The target is Replication factor A protein 3: MSDHQTPRVNASYVSNFTGQNVRIAGKVLQIHGNSATIDAQGTVAIQLDAGTHIKTVGNVVEVIGKVNGDQSIKELFSSDFGPNVELSAIEAVVQATHTYRELFYDAKQ

The starting binder is a nanobody (VHH): QVQLVESGGGSVQAGGSLRLSCAASGSTSNILKMGWYRQAPGKQRELVAAINYRGSTVYADFVKGRFTISRDNAKNTVYLQMNSLKPEDTAVYYCKANSLVAPDSADIEIYWGQGTQVTVSS

Backbone model:
């Protein structure tokens, strides 16, 4: 069932998933027209959907979207969690997810 | 799987009101967002309003202030209250749901209803 799990990523992992859906959380840095940038341990550009919930600079958002060839993300879904979210907890989940996948792969040898 | 059934469309005179309903059934616990889109003859389908699972709402600029989206969680139903209707609002209105494939997935499935006609005469 889970062999197609879409990863939670930060900016460091986005390029590994070109053409695939990812889940990413970060603090909104700028919003310009139909695009935004977020800080997810590095800057990631988001191509906003017309129904985007990314509306407030400084708030923490989560985005599910498809990674483009230029490493921007085309938004499929967004949610706004407000300004009082601990990003270190989100980043700890990201790191554990990628570390766990590597250990799991090696253990199946 | 999610099924979406719209109701509440019809004909009204300009200035009138309609309330659209979209009932979701099936695997509704994975729905992240529901919304309303419309398509007038000769135009592309366009966002009207959406509400996500946290209750945050968005509206297209052309309908803001006249329409209100809301959700009844007990009934898995979203509503679009349309007030001060204009002939330009004449269109087929579609319900859309964005649902996760699985609770821990980033894969999204999109579901559409069959649409309901709204006709506003001058």
């Amino acid at each position: 069932m889970s062999d197609h799990q879409t990863p939670r990523v930060n900016a460091s992992y986005v390029s590994n998933f070109t053409g695939q859906n990812v889940r990413i959380a970060g603090k909104v840095l700028q919003i310009h027209g139909n695009s935004a940038t977020i800080d997810a341990q590095g800057t990631v550009a988001i191509q906003l959907d017309a129904g985007t919930h990314i509306k407030t600079v400084g708030n923490v958002v989560e985005v599910i979207g498809k990674v483009n060839g230029d490493q921007s993300i085309k938004e499929l879904f967004s949610s706004d969690f407000g300004p009082n979210v601990e990003l270190s907890a989100i980043e700890a989940v990201v790191q554990a997810t990628h570390t766990y996948r590597e250990l799991f792969y090696d253990a199946k040898q | 799987q999610v099924q979406l059934v719209e109701s509440g469309g019809g004909s009204v005179q300009a200035g009138g009101s309609l309330r659209l309903s979209c009932a979701a059934s099936g695997s509704t616990s994975n729905i992240l967002k529901m919304g309303w889109y419309r398509q007038a003859p000769g135009k592309q389908r366009e966002l009207v309003a959406a509400i996500n699972y946290r209750g945050s709402t968005v509206y297209a600029d052309f309908v803001k202030g006249r329409f209100t989206i809301s959700r009844d969680n007990a009934k898995n139903t979203v509503y679009l209250q349309m007030n001060s209707l204009k002939p330009e609002d004449t269109a087929v209105y579609y319900c859309k749901a964005n649902s996760l494939v699985a609770p821990d997935s980033a894969d999204i499935e999109i579901y559409w209803g069959q649409g309901t006609q709204v006709t506003v005469s001058s």

The site on the target combines strand residues (Asn21 to Arg23, Ile64 and Leu76 to Phe81) with loop residues (Thr6 to Arg8, Asp49 to His53, and Lys55). Numbering runs sequentially along each chain, without an antibody scheme. All structures and binding outcomes here are computed predictions, and none is a laboratory measurement. Every swap is in the binder, and each trial is built on and compared with the running best, initially the starting design.

Q: Does the variant with p.Asn52His and p.Arg54Phe, both in CDR2, bind less well than the running best?

A: Yes, less well, by prediction. Asn52 rests against the target's His53, and Arg54 against its Phe81. With rings at both positions, the binder has no reliable modelled placement. Crowding is possible, but neither swap can be blamed individually.

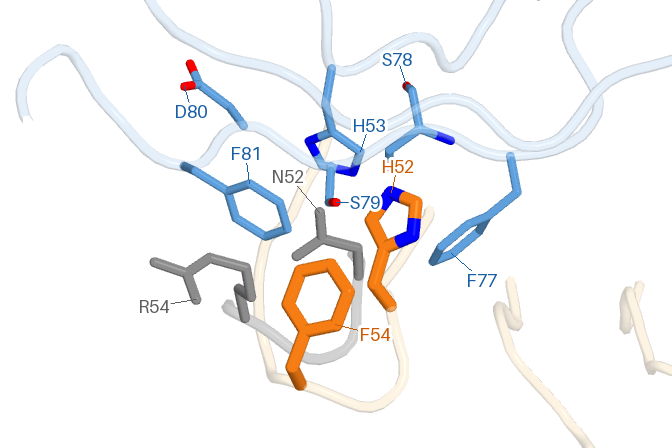
The p.Asn52His and p.Arg54Phe swaps near target His53, Phe77 and Phe81, with old side chains gray, new ones orange and target residues blue. In every panel, a dashed line is a polar contact in that particular model; the text follows the consensus of the predictions, so the two can differ.

Q: State whether p.Tyr53Asn, in CDR2, is favourable or unfavourable for binding.

A: Unfavourable, as modelled. Tyr53 lies against the target's Phe77, and the variant's position on the target is uncertain. A small polar amide probably cannot replace the broad surface that one aromatic ring offers another.

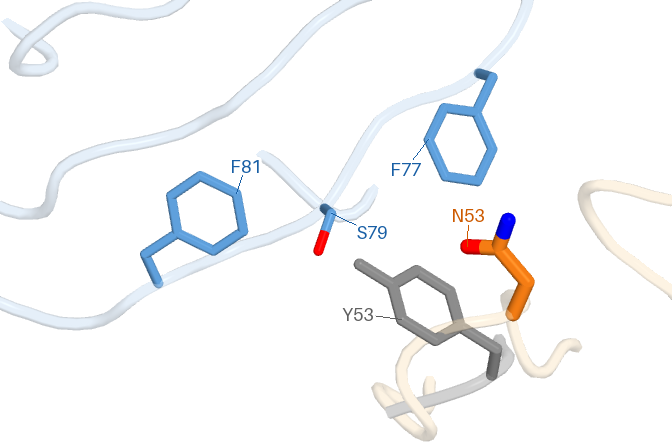
The p.Tyr53Asn swap with target Phe77, Ser79 and Phe81.

Q: Is the CDR2 variant p.Val58His a stronger binder?

A: No, it is predicted to be weaker. Val58 fits against the target's Gly51 and His53. Histidine is larger and more polar, and may suit that loop poorly, though no dependable arrangement emerges to show how.

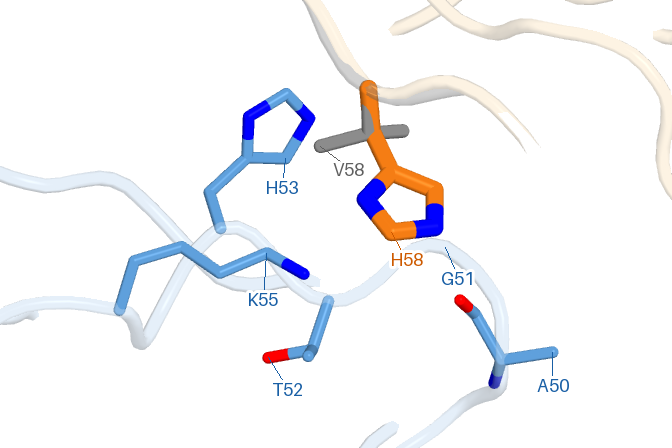
The p.Val58His variant laid onto the earlier pose, beside target Gly51, His53 and Lys55.

Q: Should I prioritize p.Thr57Val in CDR2 with p.Ala106Ser in CDR3 when choosing which binders to make?

A: No, deprioritize the pair; predicted binding falls. Thr57 only grazes the target's His53, while Ala106 sits against its Thr6. One swap removes a hydroxyl and the other adds one. The resulting complex is too uncertain to say which matters.

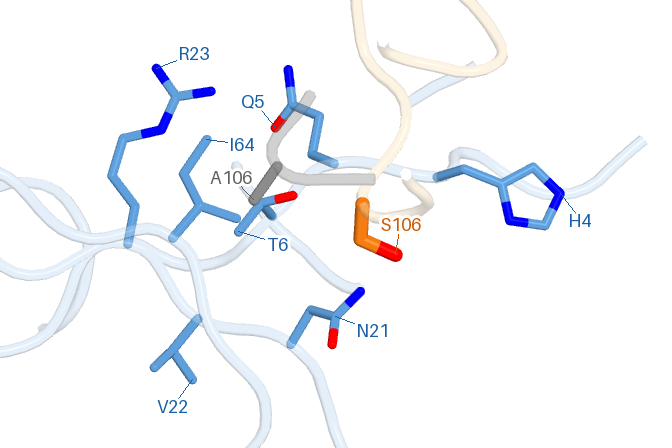
The p.Ala106Ser swap among target Thr6, Asn21, Val22 and Arg23.

Q: Is the variant with p.Ser56Arg and p.Val58Thr, both in CDR2, a poorer binder than the running best?

A: Yes, it is expected to be poorer. Ser56 hydrogen-bonds to the target's His53, and Val58 touches both that residue and Gly51. The swaps therefore alter neighbouring contacts with one loop, and the binder finds no convincing position. This trial cannot separate their effects.

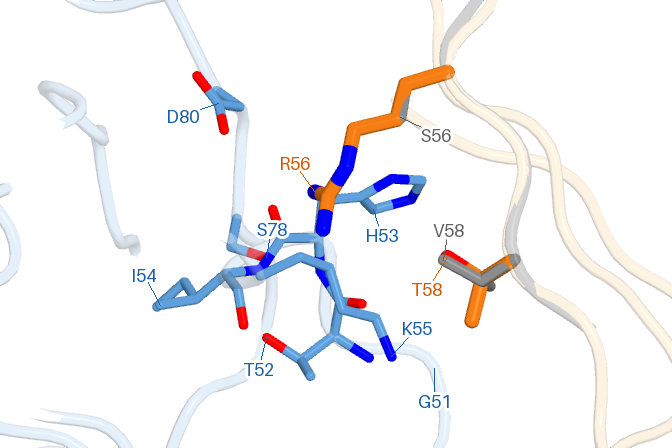
The variant with p.Ser56Arg and p.Val58Thr laid onto the earlier pose, near target Gly51, His53 and Asp80.

Q: Is binding preserved, improved or reduced following p.Asn52Tyr in CDR2 and p.Pro103Arg in CDR3?

A: Reduced, in the prediction. Asn52 contacts the target's His53, and Pro103 brushes its Arg23. Tyrosine adds bulk, while arginine removes a backbone constraint and may bring like charges together. Either could hurt, and the modelled placement is unreliable.

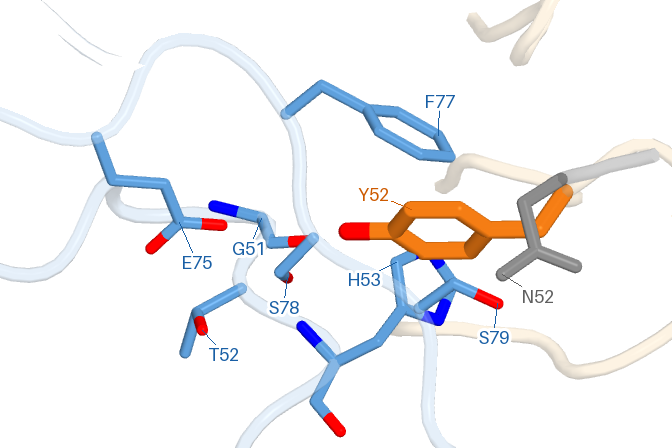
The p.Asn52Tyr swap laid onto the earlier pose, near target His53, Glu75 and Phe77.

Q: Does the CDR3 variant p.Asp104Pro bind less well than the running best?

A: Yes, the computed binding is weaker, and the variant's pose is doubtful. Asp104 has no consistent target contact in the starting design, so contacts do not explain this. Proline may restrict the loop's shape.

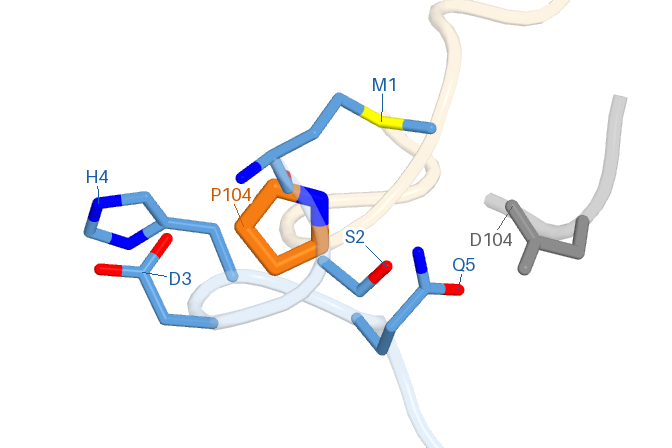
The p.Asp104Pro variant laid onto the earlier pose, near target Met1 to Gln5.

Q: State whether p.Ser56Arg alone is favourable or unfavourable for binding.

A: Unfavourable, by prediction, again without a trustworthy pose. The swap removes the hydroxyl that bonds to the target's His53. A long, charged arginine probably cannot reproduce that short-range interaction.

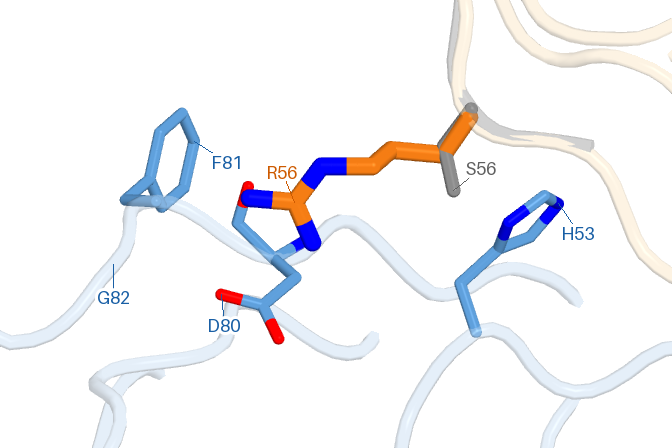
The p.Ser56Arg variant laid onto the earlier pose, near target His53, Asp80 and Phe81.

Q: Is the variant with only p.Val58Thr a stronger binder?

A: No, it is modelled as weaker, and its placement is unclear. Threonine has nearly valine's shape but replaces a methyl with a hydroxyl. This suggests that the contact with target Gly51 and His53 favours a nonpolar surface.

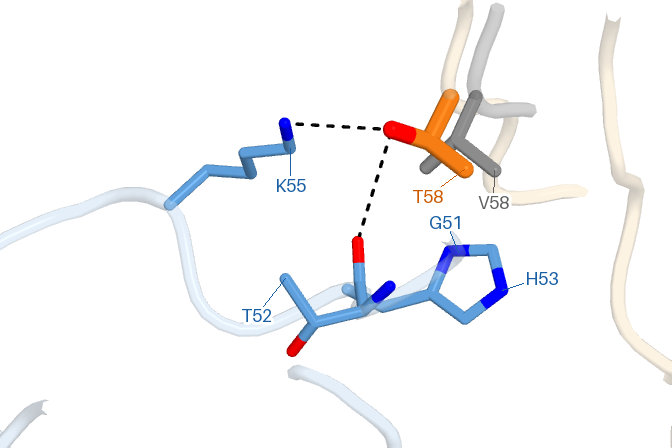
The p.Val58Thr swap beside target Gly51, Thr52, His53 and Lys55.

Q: Should I prioritize p.Val58Ala?

A: No; expected binding falls, and the binder does not settle clearly on the target. Alanine is nonpolar but probably too short to cover target Gly51 and His53. Alongside histidine and threonine, it suggests that both size and hydrophobicity matter here.

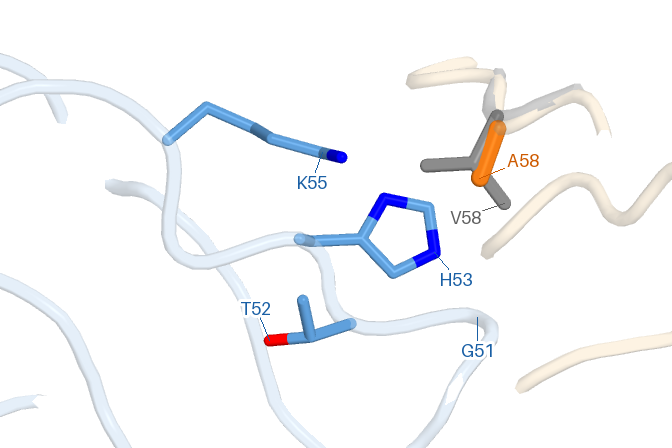
The p.Val58Ala variant laid onto the earlier pose, beside target Gly51, His53 and Lys55.

Q: Is the CDR1 variant p.Lys33Gln a poorer binder than the running best?

A: No, it is predicted to be better, and it becomes the running best. Lys33 forms a salt bridge with the target's Asp49, hydrogen-bonds to the Gly51 backbone and leans on Phe77. Gln33 keeps only the Phe77 contact, but adds a hydrogen bond to target His53. A neutral amide, able to donate and accept hydrogen bonds, may fit this spot well enough to outweigh the lost charge pair.

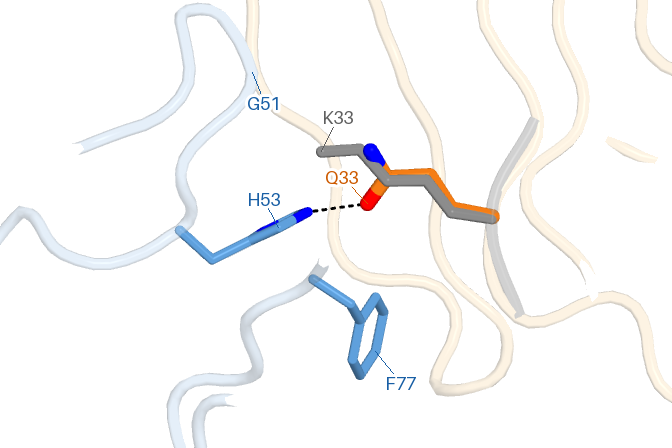
The p.Lys33Gln swap, with the old binder laid onto the new pose, beside target Gly51, His53 and Phe77.

Q: Is binding preserved, improved or reduced following p.Asn98Lys in CDR3?

A: Greatly improved, as modelled, and the swap joins Gln33 in the running best. Asn98 hydrogen-bonds to the backbone of the target's Leu76. Lys98 keeps that bond and also forms a salt bridge with Asp49, plausibly because it adds both reach and positive charge. The acid that lost binder Lys33 thus has a partner again. Elsewhere, Gln33 gains a bond to the target's Gly51 backbone, and Val58 gains contact with its Lys55.

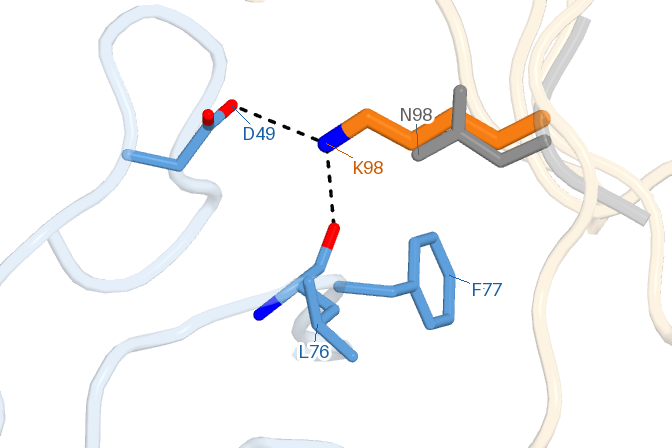
The p.Asn98Lys swap with target Asp49, Leu76 and Phe77.

Q: Does the CDR1 variant p.Leu32Phe bind less well than the running best?

A: Yes, far less well, by prediction. Both leucine and phenylalanine contact the target's Phe77, but with the larger residue, binder Gln33 and Asn52 lose their own contacts with that ring. The extra bulk seems to displace neighbours from a shared surface.

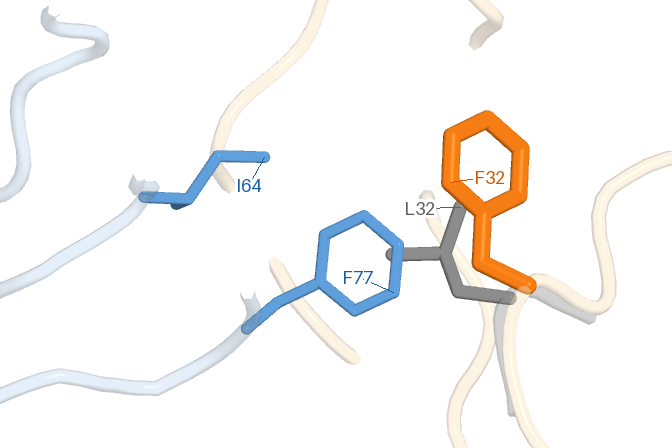
The p.Leu32Phe swap beside target Ile64 and Phe77.

Q: State whether p.Asp104Asn, in CDR3, is favourable or unfavourable for binding.

A: Neither; it looks neutral in the prediction, and the running best stands. In this background Asp104 forms a salt bridge with the target's Arg8. Asn104 only skims target His4, Thr6 and Arg23, so that bridge apparently contributes little.

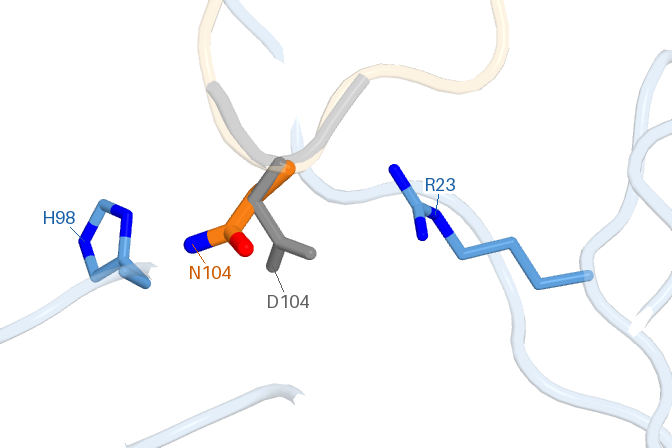
The p.Asp104Asn swap, with the old binder laid onto the new pose, near target Arg23 and His98.

Q: Is the variant with p.Arg54Ile in CDR2 and p.Leu100Phe in CDR3 a stronger binder?

A: No, it is computed to be weaker. Arg54 lies against the target's Phe81, whereas Ile54 merely grazes Asp80. Phe100 makes firm contact with target Ile64, where Leu100 only brushes Ile64 and Arg23. But the binder shifts: its Ser105 loses a backbone hydrogen bond to target Arg23, and its Ala106 loses a backbone bond to Thr6 and contact with Asn21. These losses may outweigh the local gain, though either swap could cause them.

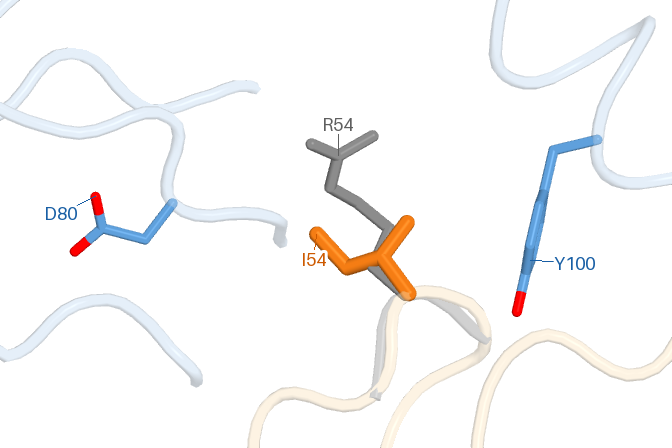
The p.Arg54Ile swap, with the old binder laid onto the new pose, near target Asp80 and Tyr100.

Q: Should I prioritize p.Arg54Asn, in CDR2?

A: No, predicted binding drops. Asn54 gives up the contact with the target's Phe81 and hardly reaches Asp80. Binder Asn52 gains hydrogen bonds to target His53 and the Ser78 backbone, and Ser56 gains a backbone bond to His53. Meanwhile Gln33 loses its bond to His53, and framework Leu47 leaves target Gly51. The new bonds apparently do not repay the lost contacts.

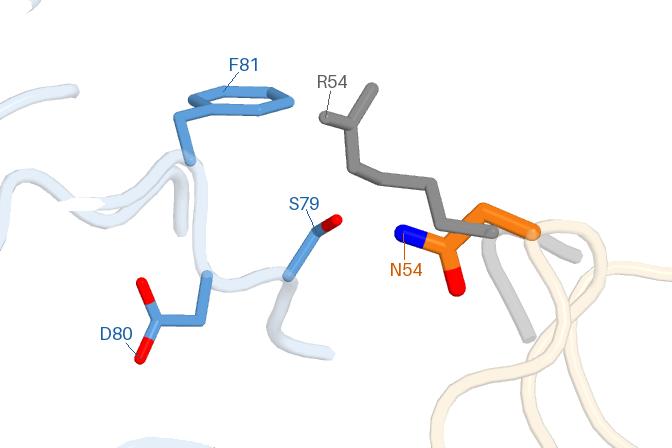
The p.Arg54Asn swap with target Ser79, Asp80 and Phe81.

Q: Is the variant with p.Arg54Leu in CDR2 and p.Ser105Thr in CDR3 a poorer binder than the running best?

A: No, it is predicted to bind better, and both swaps are carried forward. Leu54 keeps the contact with the target's Phe81, and Thr105 keeps the backbone hydrogen bond to Arg23, although binder Ala106 loses contact with target Thr6. Leucine may suit the aromatic ring by offering a nonpolar surface with a reach that isoleucine lacks. Still, the contacts show no clear gain, and neither swap is tested alone.

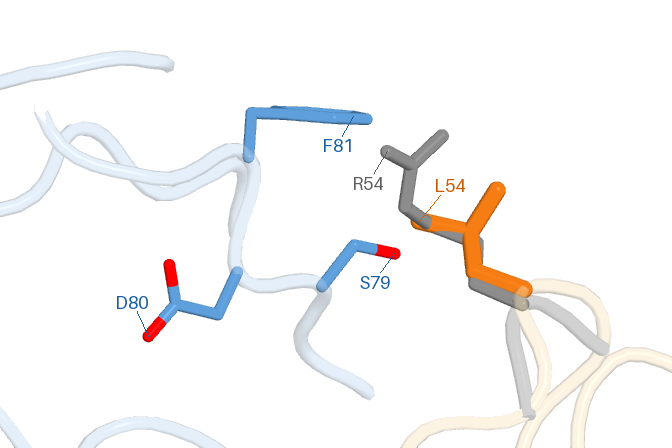
The p.Arg54Leu swap with target Ser79, Asp80 and Phe81.

Q: Is binding preserved, improved or reduced following p.Ala106Val in CDR3?

A: Preserved, as modelled, so the running best keeps alanine. Ala106 makes a backbone hydrogen bond to the target's Asn21 and nestles against Asn21 and Val22. Valine retains all this and also touches Pro7 and Arg23. There seems to be room for it, but the added contact brings no clear benefit.

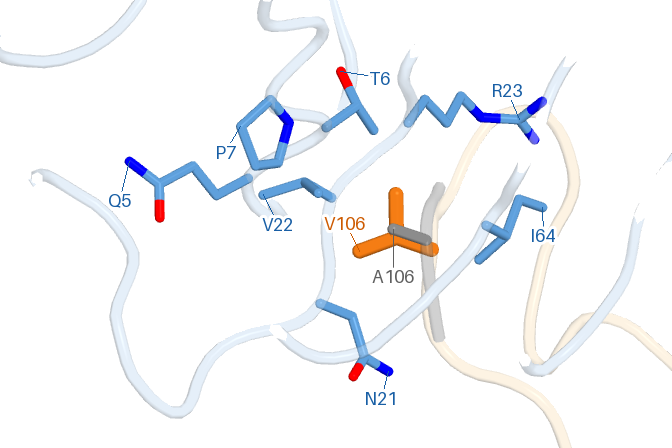
The p.Ala106Val swap among target Pro7, Asn21, Val22 and Arg23.

The best design overall carries p.Lys33Gln, p.Arg54Leu, p.Asn98Lys and p.Ser105Thr. It has a confidently modelled interface and is predicted to bind far better than the start.

Its sequence is: QVQLVESGGGSVQAGGSLRLSCAASGSTSNILQMGWYRQAPGKQRELVAAINYLGSTVYADFVKGRFTISRDNAKNTVYLQMNSLKPEDTAVYYCKAKSLVAPDTADIEIYWGQGTQVTVSS

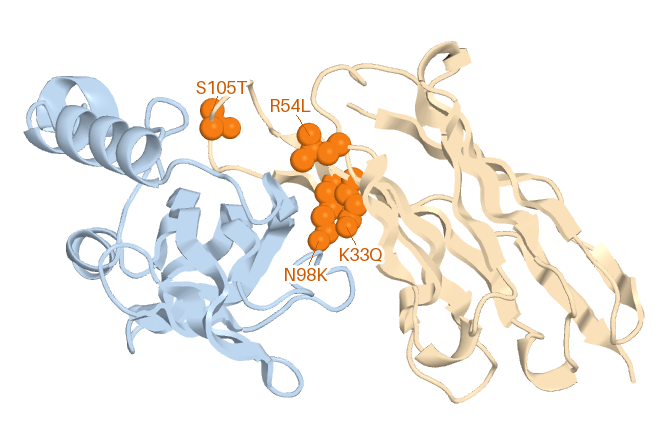
The whole final complex, with the target pale blue, the binder pale orange and side chains that differ from the start as orange spheres.

For this target, the predictions favour a binder that surrounds Phe77 without crowding it, using leucine at binder position 32, tyrosine at 53, and support from Gln33 and Asn52. They favour lysine at 98, which pairs with target Asp49 while bonding to the Leu76 backbone. The target's loop around Gly51 and His53 is best met by a neutral amide at 33, a small hydroxyl at 56 and valine at 58, with framework Leu47 alongside.

Position 54 appears to need a side chain that reaches target Phe81; leucine does so, though it is tested only with Thr105. In CDR3, binder Thr105 and Ala106 make backbone bonds to target Arg23 and Asn21, and Ile108 covers Ile64 and Leu76. Asparagine at 104 and valine at 106 are tolerated.

The predictions argue against phenylalanine at 32, asparagine at 53 or 54, arginine at 56, proline at 104, and histidine, threonine or alanine at 58. Rings at 52 also look unpromising, though they appear only alongside other swaps.